We start with a 92-residue minibinder and its target, a bacterial PIN domain nuclease.

Target: MRLLLDTHVVLWWQTDDRRLGREARQAIATADIVWVSAVSGWEASIKAARGRLRLDEKFRILVAVDQFTELPVSLTHTERLLDLPPHHADPFDRLLVAQALVEKATLVTHDRAIEPYGAPVIWT

Starting design: SALREMLSYLGEKSRLAMESTDGEVIEAILKEVMAIYSAEEIKSVLRSANREERRAIANSYRLMFKAGRKYGVDVESRKAEVYAILAEVQNE

This is the structural model for those sequences.
């Protein structure tokens, strides 16, 4: 199974936060690859600059320490946005969904707003 | 194998650390764990490991440091050493 983690899931793994449920933890532990998108790095930086997220380390270092794999944003990913229905406006979520569809990855997220896109999801 | 031994050892020590509520016990576990493997041995095992095995090793250290910090153990220099190794191998 190939996983793509949203921004909060990366941080919840780091802090062993109870919001990261048992199914999500098991999937992260046993997956063939655990991707973290550059989109999540961008979102984390914006939230940290606004005081809504504390990063004790650079986001890239957190990803590396956990042995997760960086997923860059490609033009193929951004073009896939053209095929997404306009269910909601969050550009971080929409691009993450596009990446998951292109890479045939299962998203790990708690954000139910992405449900209408029909991508494979492990909810937490 | 060295990989299998390390996975089993670290898994057990992380379980014991997470079950403990005594900072002196957790510190003793950390001192033992940090003494048994050199930096080069940790790198060698990680380089031979697949992605899942690397995540398991990384997670065992993370849980021990989390347990230590929760109960007042000064983990920072041990954590910095291990995290530098993990980041180095991942970026190769």
């Amino acid at each position: 199974m190939r996983l793509l983690l949203d921004t909060h899931v990366v941080l919840w793994w780091q802090t062993d936060d109870r919001r990261l449920g048992r199914e999500a933890r098991q999937a992260i532990a046993t997956a063939d690859i655990v991707w973290v998108s550059a989109v999540s790095g961008w979102e984390a930086s914006i939230k940290a600059a606004r005081g809504r997220l504390r990063l004790d380390e650079k986001f890239r270092i957190l990803v590396a320490v956990d042995q997760f794999t960086e997923l860059p944003v490609s033009l193929t990913h951004t073009e896939r946005l053209l095929d997404l229905p306009p269910h909601h406006a969050d550009p971080f979520d929409r691009l993450l969904v596009a990446q998951a569809l292109v890479e045939k990855a299962t998203l790990v997220t708690h954000d139910r707003a992405i449900e209408p896109y029909g991508a494979p999801v492990i909810w937490t | 194998s060295a990989l299998r031994e390390m996975l089993s050892y670290l898994g057990e020590k992380s379980r014991l650390a997470m079950e403990s509520t005594d900072g002196e016990v957790i510190e003793a576990i950390l001192k033992e764990v940090m003494a048994i493997y050199s930096a080069e041995e940790i790198k060698s095992v990680l380089r031979s490991a697949n992605r899942e095995e690397r995540r398991a090793i990384a997670n065992s250290y993370r849980l021990m440091f989390k347990a230590g910090r929760k109960y007042g153990v000064d983990v920072e220099s041990r954590k910095a050493e291990v995290y530098a190794i993990l980041a180095e191998v991942q970026n190769e």

Every structure and binding effect here comes from computed models of the complex, not from measurement.

Along binder helix 4, Arg51, Glu52 and Arg54 rest against the target's Ile33, Thr30 and Gln67. The binder's Arg55 hydrogen-bonds to the target backbone at Ile28 and Ala31, while its Asn59, Arg62 and Lys66 face the target stretch from Trp13 to Asp16. From helix 5, Tyr83, Leu86 and Gln90 meet the target between Ala64 and Phe68.

Every swap is in the binder, and each step builds on the best design so far, the current lead.

## Step 1: K66L

K66L seems to help predicted binding a great deal. Lysine forms a salt bridge with the target's Asp16; leucine lies against neighboring Thr15 instead, and binder Tyr83 gains a hydrogen bond to target Gln14. Nonpolar packing may be worth more here than a charge pair. We carry Leu66 forward.

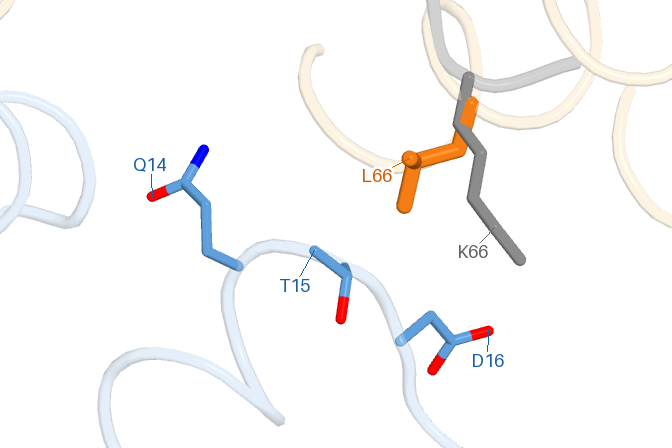
K66L beside target Gln14, Thr15 and Asp16, with the old side chain gray, the new one orange and the target blue. Each close-up shows one of several predicted models, with close polar atoms joined by dashes; only those that persist from model to model count as bonds in the text.

## Step 2: L86G

The predicted effect of L86G is strongly unfavorable. Leucine sits against the target's Val65 and Gln67, and its backbone hydrogen-bonds to the latter. With glycine, no reliable complex emerges, perhaps because it removes packing and loosens the helix.

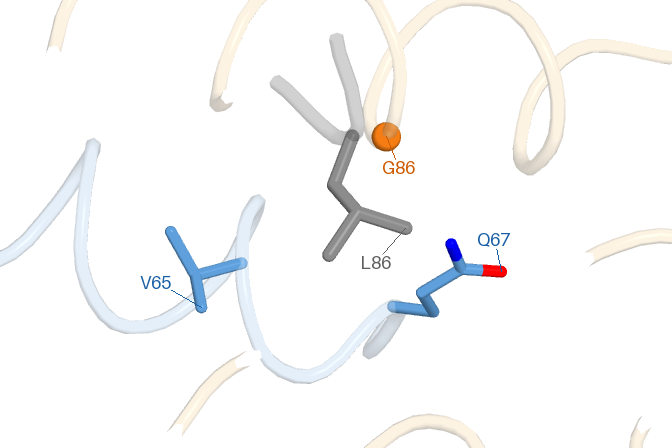
L86G beside target Val65 and Gln67.

## Step 3: L66F, Y83I, L86F

With L66F, Y83I and L86F, we expect a far looser binder than the current lead. The old side chains touch the target's Gln14, Thr15, Val65 and Gln67. The new ones cannot be placed with confidence, so we can't single out a cause.

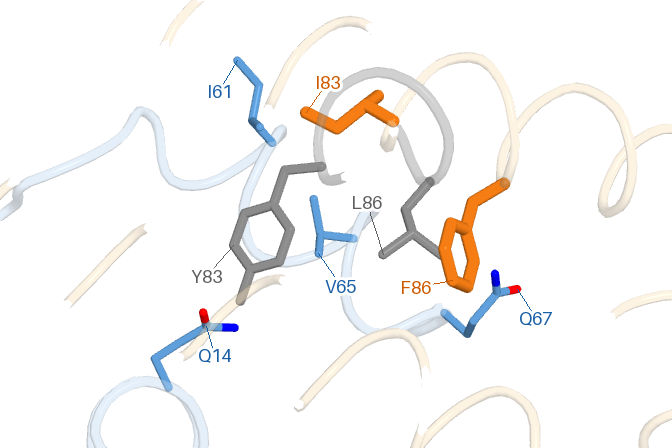
L86F and Y83I near target Gln14, Ile61, Val65 and Gln67.

## Step 4: R54T, L66Y, Y83H

Given R54T, L66Y and Y83H, modelled binding drops sharply. These swaps replace partners of the target's Gln67, Thr15 and Val65 all at once, and the binder's position becomes too uncertain to say which matters.

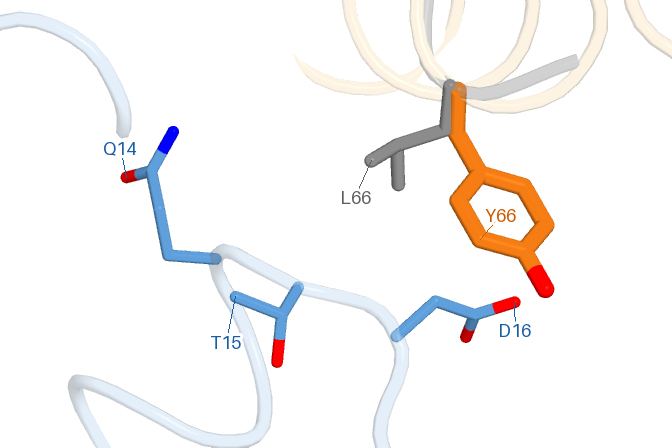
L66Y, overlaid on the earlier design's pose, near target Gln14, Thr15 and Asp16.

## Step 5: L86R

L86R seems to hurt predicted binding badly. We get no trustworthy arrangement, but a long, charged side chain is plausibly a poor substitute for leucine against the target's nonpolar Val65.

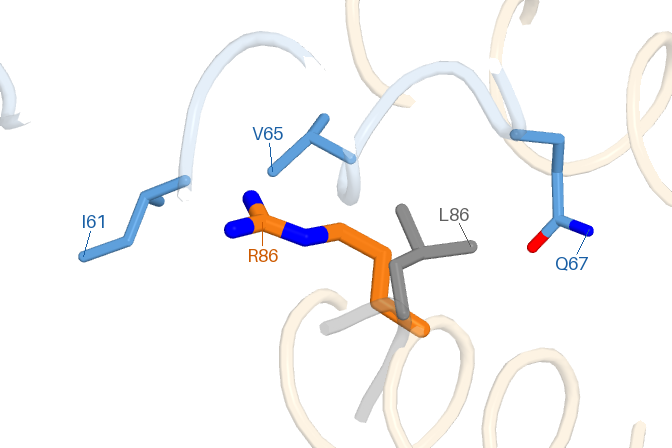
L86R near target Ile61, Val65 and Gln67.

## Step 6: R51A, R55K, L63S

For R51A, R55K and L63S, the computed effect is very unfavorable. In the current lead, Arg51 touches target Ile33, Arg55 holds the target backbone, and Leu63 only grazes target Asp16. Losing the arginines may be what leaves the docking uncertain, though the swaps aren't separated.

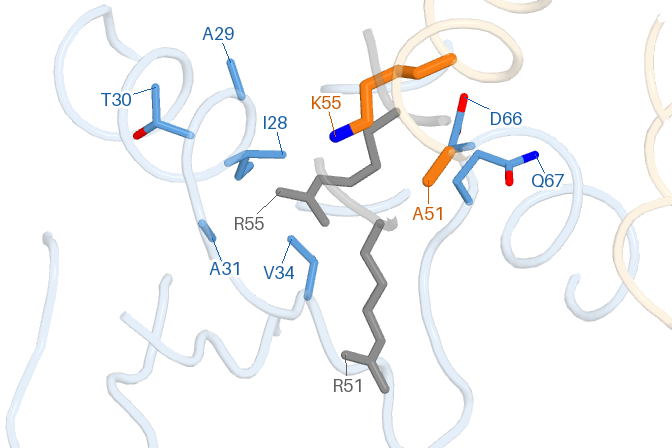
R55K and R51A near target Ile28, Ala31, Val34 and Gln67.

## Step 7: L86E

Now L86E, which gives a much looser predicted binder than the current lead. No dependable pose appears. Where leucine covers the target's Val65, glutamate would presumably pay to pull its charge out of water.

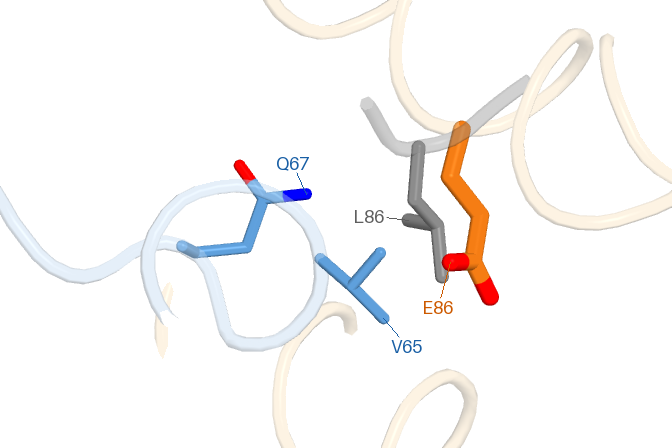
L86E beside target Val65 and Gln67.

## Step 8: L86T

With L86T, expected binding falls steeply, and the placement is again unreliable. Threonine is uncharged, but shorter than leucine and less suited to a helix, so it may fail to fill the space by the target's Val65 and Gln67.

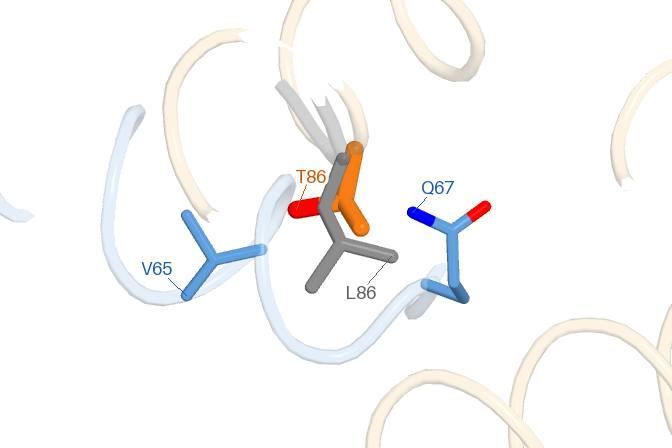
L86T beside target Val65 and Gln67.

## Step 9: R62S

R62S appears to do major harm to modelled binding. Arginine hydrogen-bonds to the backbone of target Trp13 and leans on both Trp13 and Gln14. Serine only brushes the surface, apparently too short to make that bond.

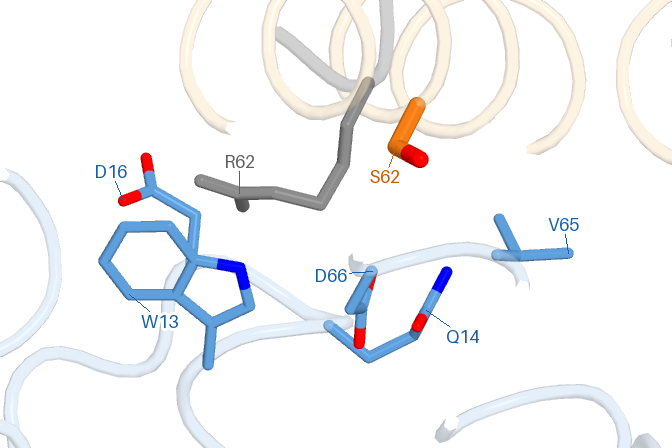
R62S near target Trp13, Gln14, Val65 and Asp66.

## Step 10: N59R

The predicted effect of N59R is heavily unfavorable. Arginine keeps asparagine's contact with target Trp13 and adds a salt bridge to target Asp16, but comes close to the target's Arg25. That repulsion, with lost contacts such as binder Arg51 on target Ile33, may outweigh the gains.

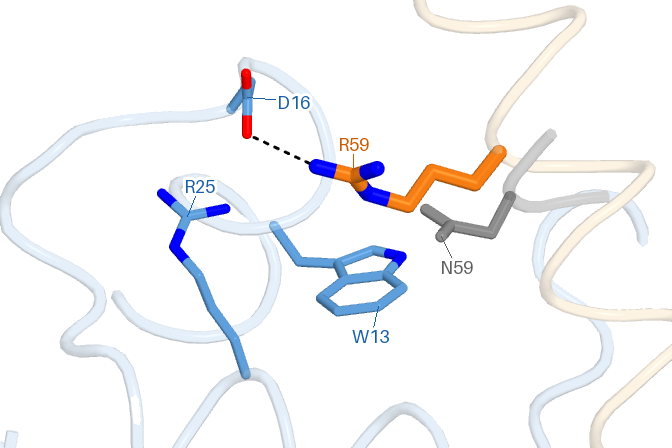
N59R with target Trp13, Asp16 and Arg25.

## Step 11: Y83N

Next is Y83N, predicted to bind about as tightly as the current lead. Asparagine still touches the target's Val65 but loses the hydrogen bond to its Gln14, suggesting that this bond adds little. We keep Tyr83.

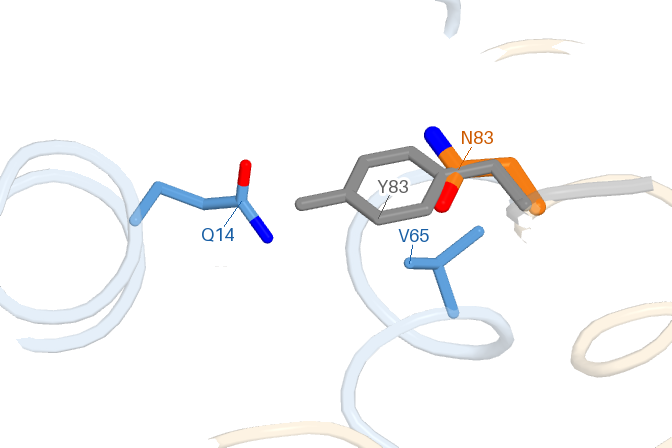
Y83N with target Gln14 and Val65.

## Step 12: R54L, A58R, A87F

Given R54L, A58R and A87F, computed binding plunges. Binder Arg54 and Ala58 touch target Gln67 and Asp66, while binder Ala87 skims target Ala64 and Val65. Bulky replacements for the alanines might crowd the interface, but without a credible structure that remains a guess.

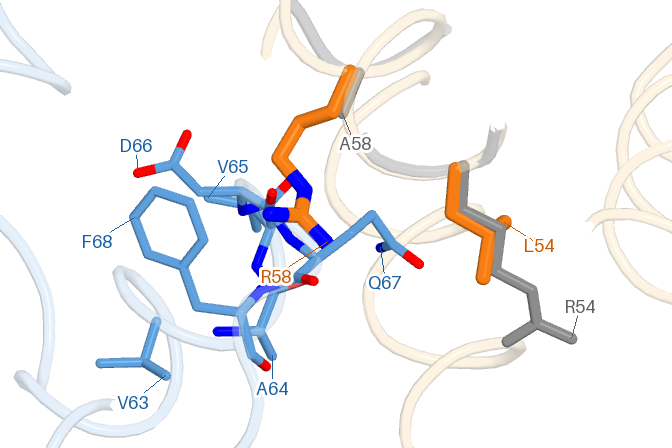
A58R and R54L, overlaid on the earlier design's pose, along target Val63 to Phe68.

## Step 13: R62K

R62K seems to help predicted binding. Lysine keeps the hydrogen bond to the target's Trp13 backbone and the contact with its Gln14, giving up the packing against Trp13. The contacts don't explain the gain. Lys62 joins the current lead.

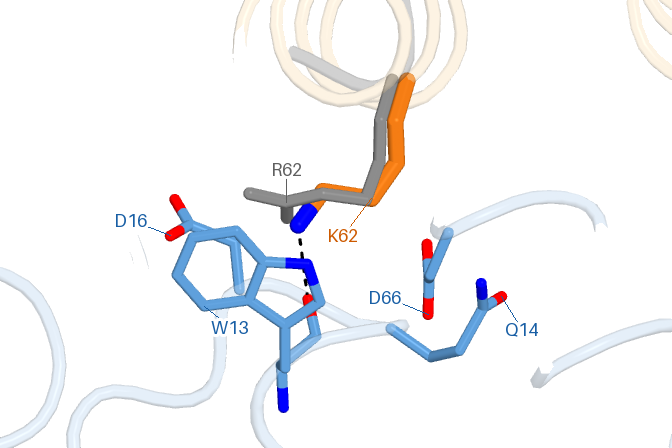
R62K near target Trp13, Gln14, Asp16 and Asp66.

## Step 14: E52A, A87V, Q90N

Together, E52A, A87V and Q90N have a favorable predicted effect. Valine settles against target Ala64, which alanine hardly reaches. Binder Asn90 preserves glutamine's contacts, including the hydrogen bond to the target's Phe68 backbone, while binder Ala52 lets go of target Thr30. The added packing may help, but no swap is isolated. All three go forward.

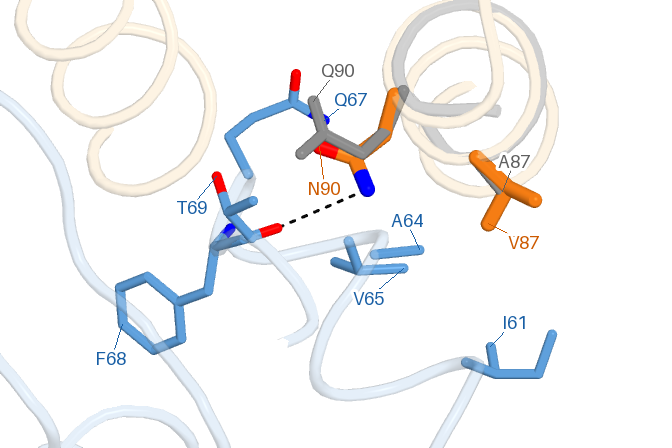
Q90N and A87V near target Ala64, Val65, Gln67 and Phe68.

## Step 15: R54V, K62G, L66M

With R54V, K62G and L66M, the modelled binder is far looser than the current lead. Valine still meets target Gln67 and methionine target Thr15, but glycine makes no lasting contact. Losing lysine's hydrogen bond is a plausible cause, echoing R62S, though the other swaps may contribute.

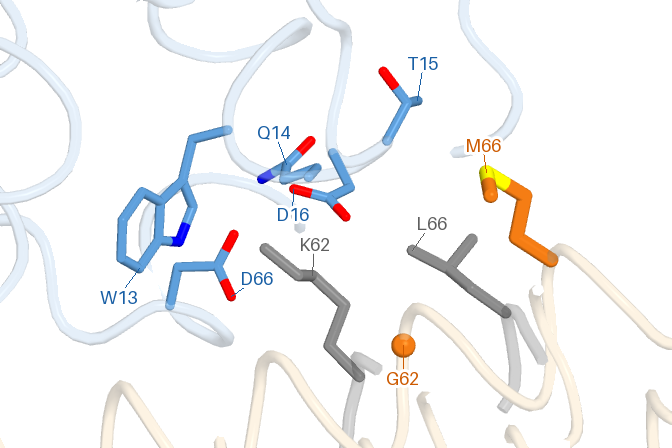
L66M and K62G near target Trp13, Gln14, Thr15 and Asp16.

## Step 16: N59Q

Given N59Q, predicted binding stays about level. Glutamine rests on target Trp13 as asparagine does, so either neutral amide seems to suit. A new salt bridge from binder Lys62 to target Asp66 brings no evident benefit, and Asn59 stays.

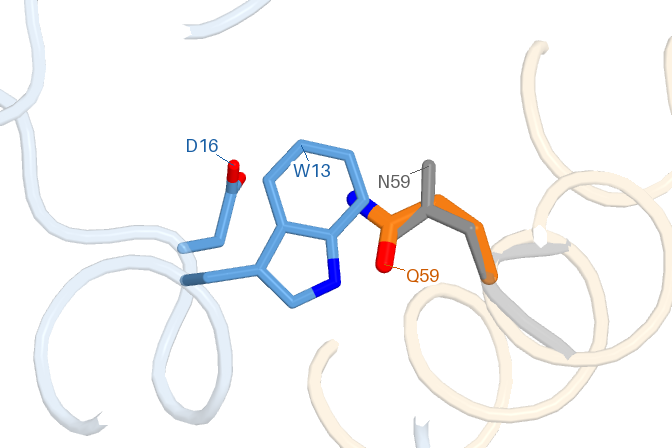
N59Q beside target Trp13 and Asp16.

## Step 17: R55K, K62G, L66R

R55K, K62G and L66R seem to hurt computed binding severely. Binder Lys55 keeps the backbone hydrogen bonds but loses arginine's packing against target Val34 and Gln67. Binder Gly62 again lacks a stable contact, while Arg66 still reaches target Thr15. We can't divide the loss among them.

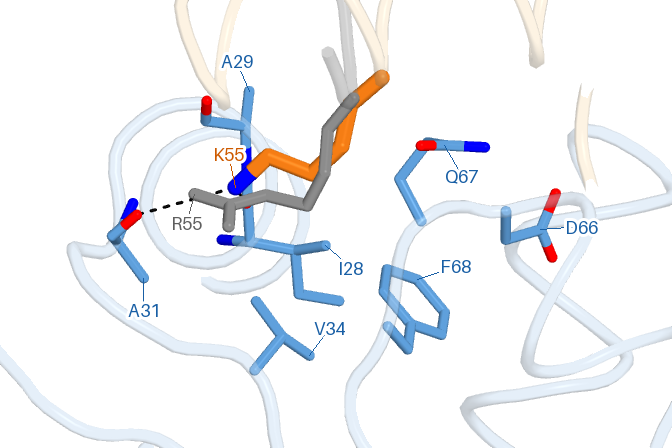
R55K near target Ile28, Ala31, Val34, Gln67 and Phe68.

## Step 18: N59W, K62L, L86Y

The expected effect of N59W, K62L and L86Y is deeply unfavorable, and no convincing complex forms. Leucine's side chain cannot replace lysine's hydrogen bond to target Trp13, and the larger aromatics may fit poorly against the target's Trp13 and Val65.

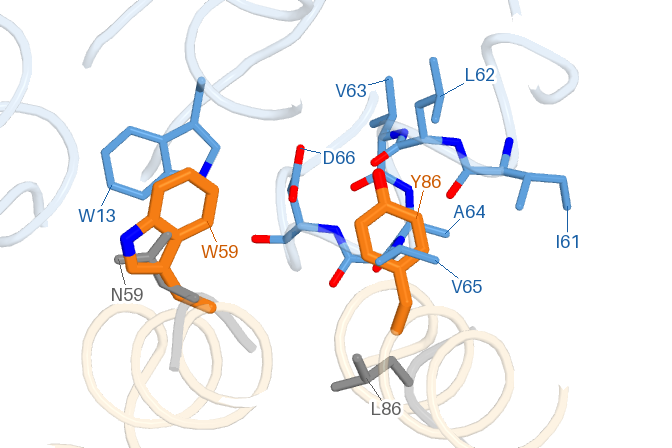
L86Y and N59W, overlaid on the earlier design's pose, near target Trp13 and Ile61 to Asp66.

## Step 19: R55W

Here we evaluate R55W, and predict a much looser binder than the current lead. Tryptophan touches the target's Trp13 and Ala29, abandoning arginine's contacts. Binder Arg51 takes over the hydrogen bonds to target Ile28 and Ala31, which apparently doesn't compensate.

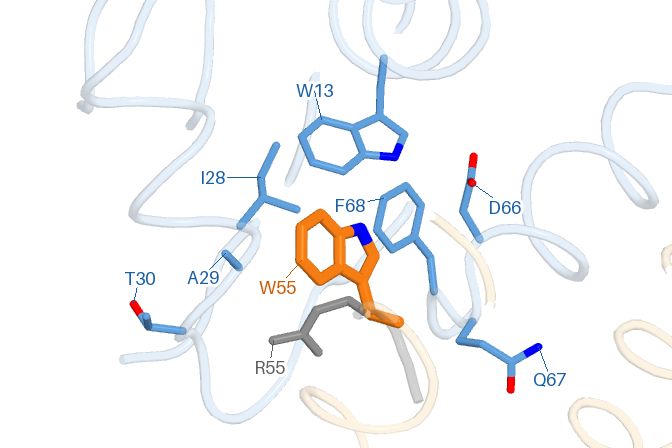
R55W near target Trp13, Ile28, Ala29, Gln67 and Phe68.

## What this target wants

The best design comes from step 14. It carries E52A, R62K, K66L, A87V and Q90N, and is predicted to bind far better than the start.

Final design: SALREMLSYLGEKSRLAMESTDGEVIEAILKEVMAIYSAEEIKSVLRSANRAERRAIANSYKLMFLAGRKYGVDVESRKAEVYAILVEVNNE

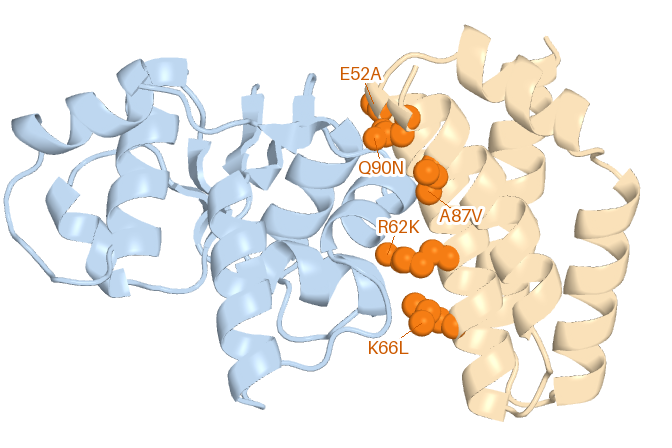
The final complex, with the target pale blue, the binder pale orange and side chains that differ from the start as orange spheres.

On binder helix 4, the predictions favor long hydrogen-bond donors that reach the target's backbone. That means arginine at 55, bonding to target Ile28 and Ala31 while lying against Val34, Gln67 and Phe68, and lysine ahead of arginine at 62, bonding to target Trp13. They also favor a neutral amide at 59, and leucine over lysine at 66, against target Thr15.

On helix 5, they favor leucine at 86, against target Val65 and Gln67. Position 83 accepts tyrosine or asparagine, while binder Val87 and Asn90 are supported only as a group with Ala52.

The predictions argue against glycine, threonine or a charge at binder position 86, a very short side chain at 62, tryptophan at 55 and arginine at 59. Across this surface, they appear to reward backbone hydrogen bonds and well-fitted packing more than added salt bridges.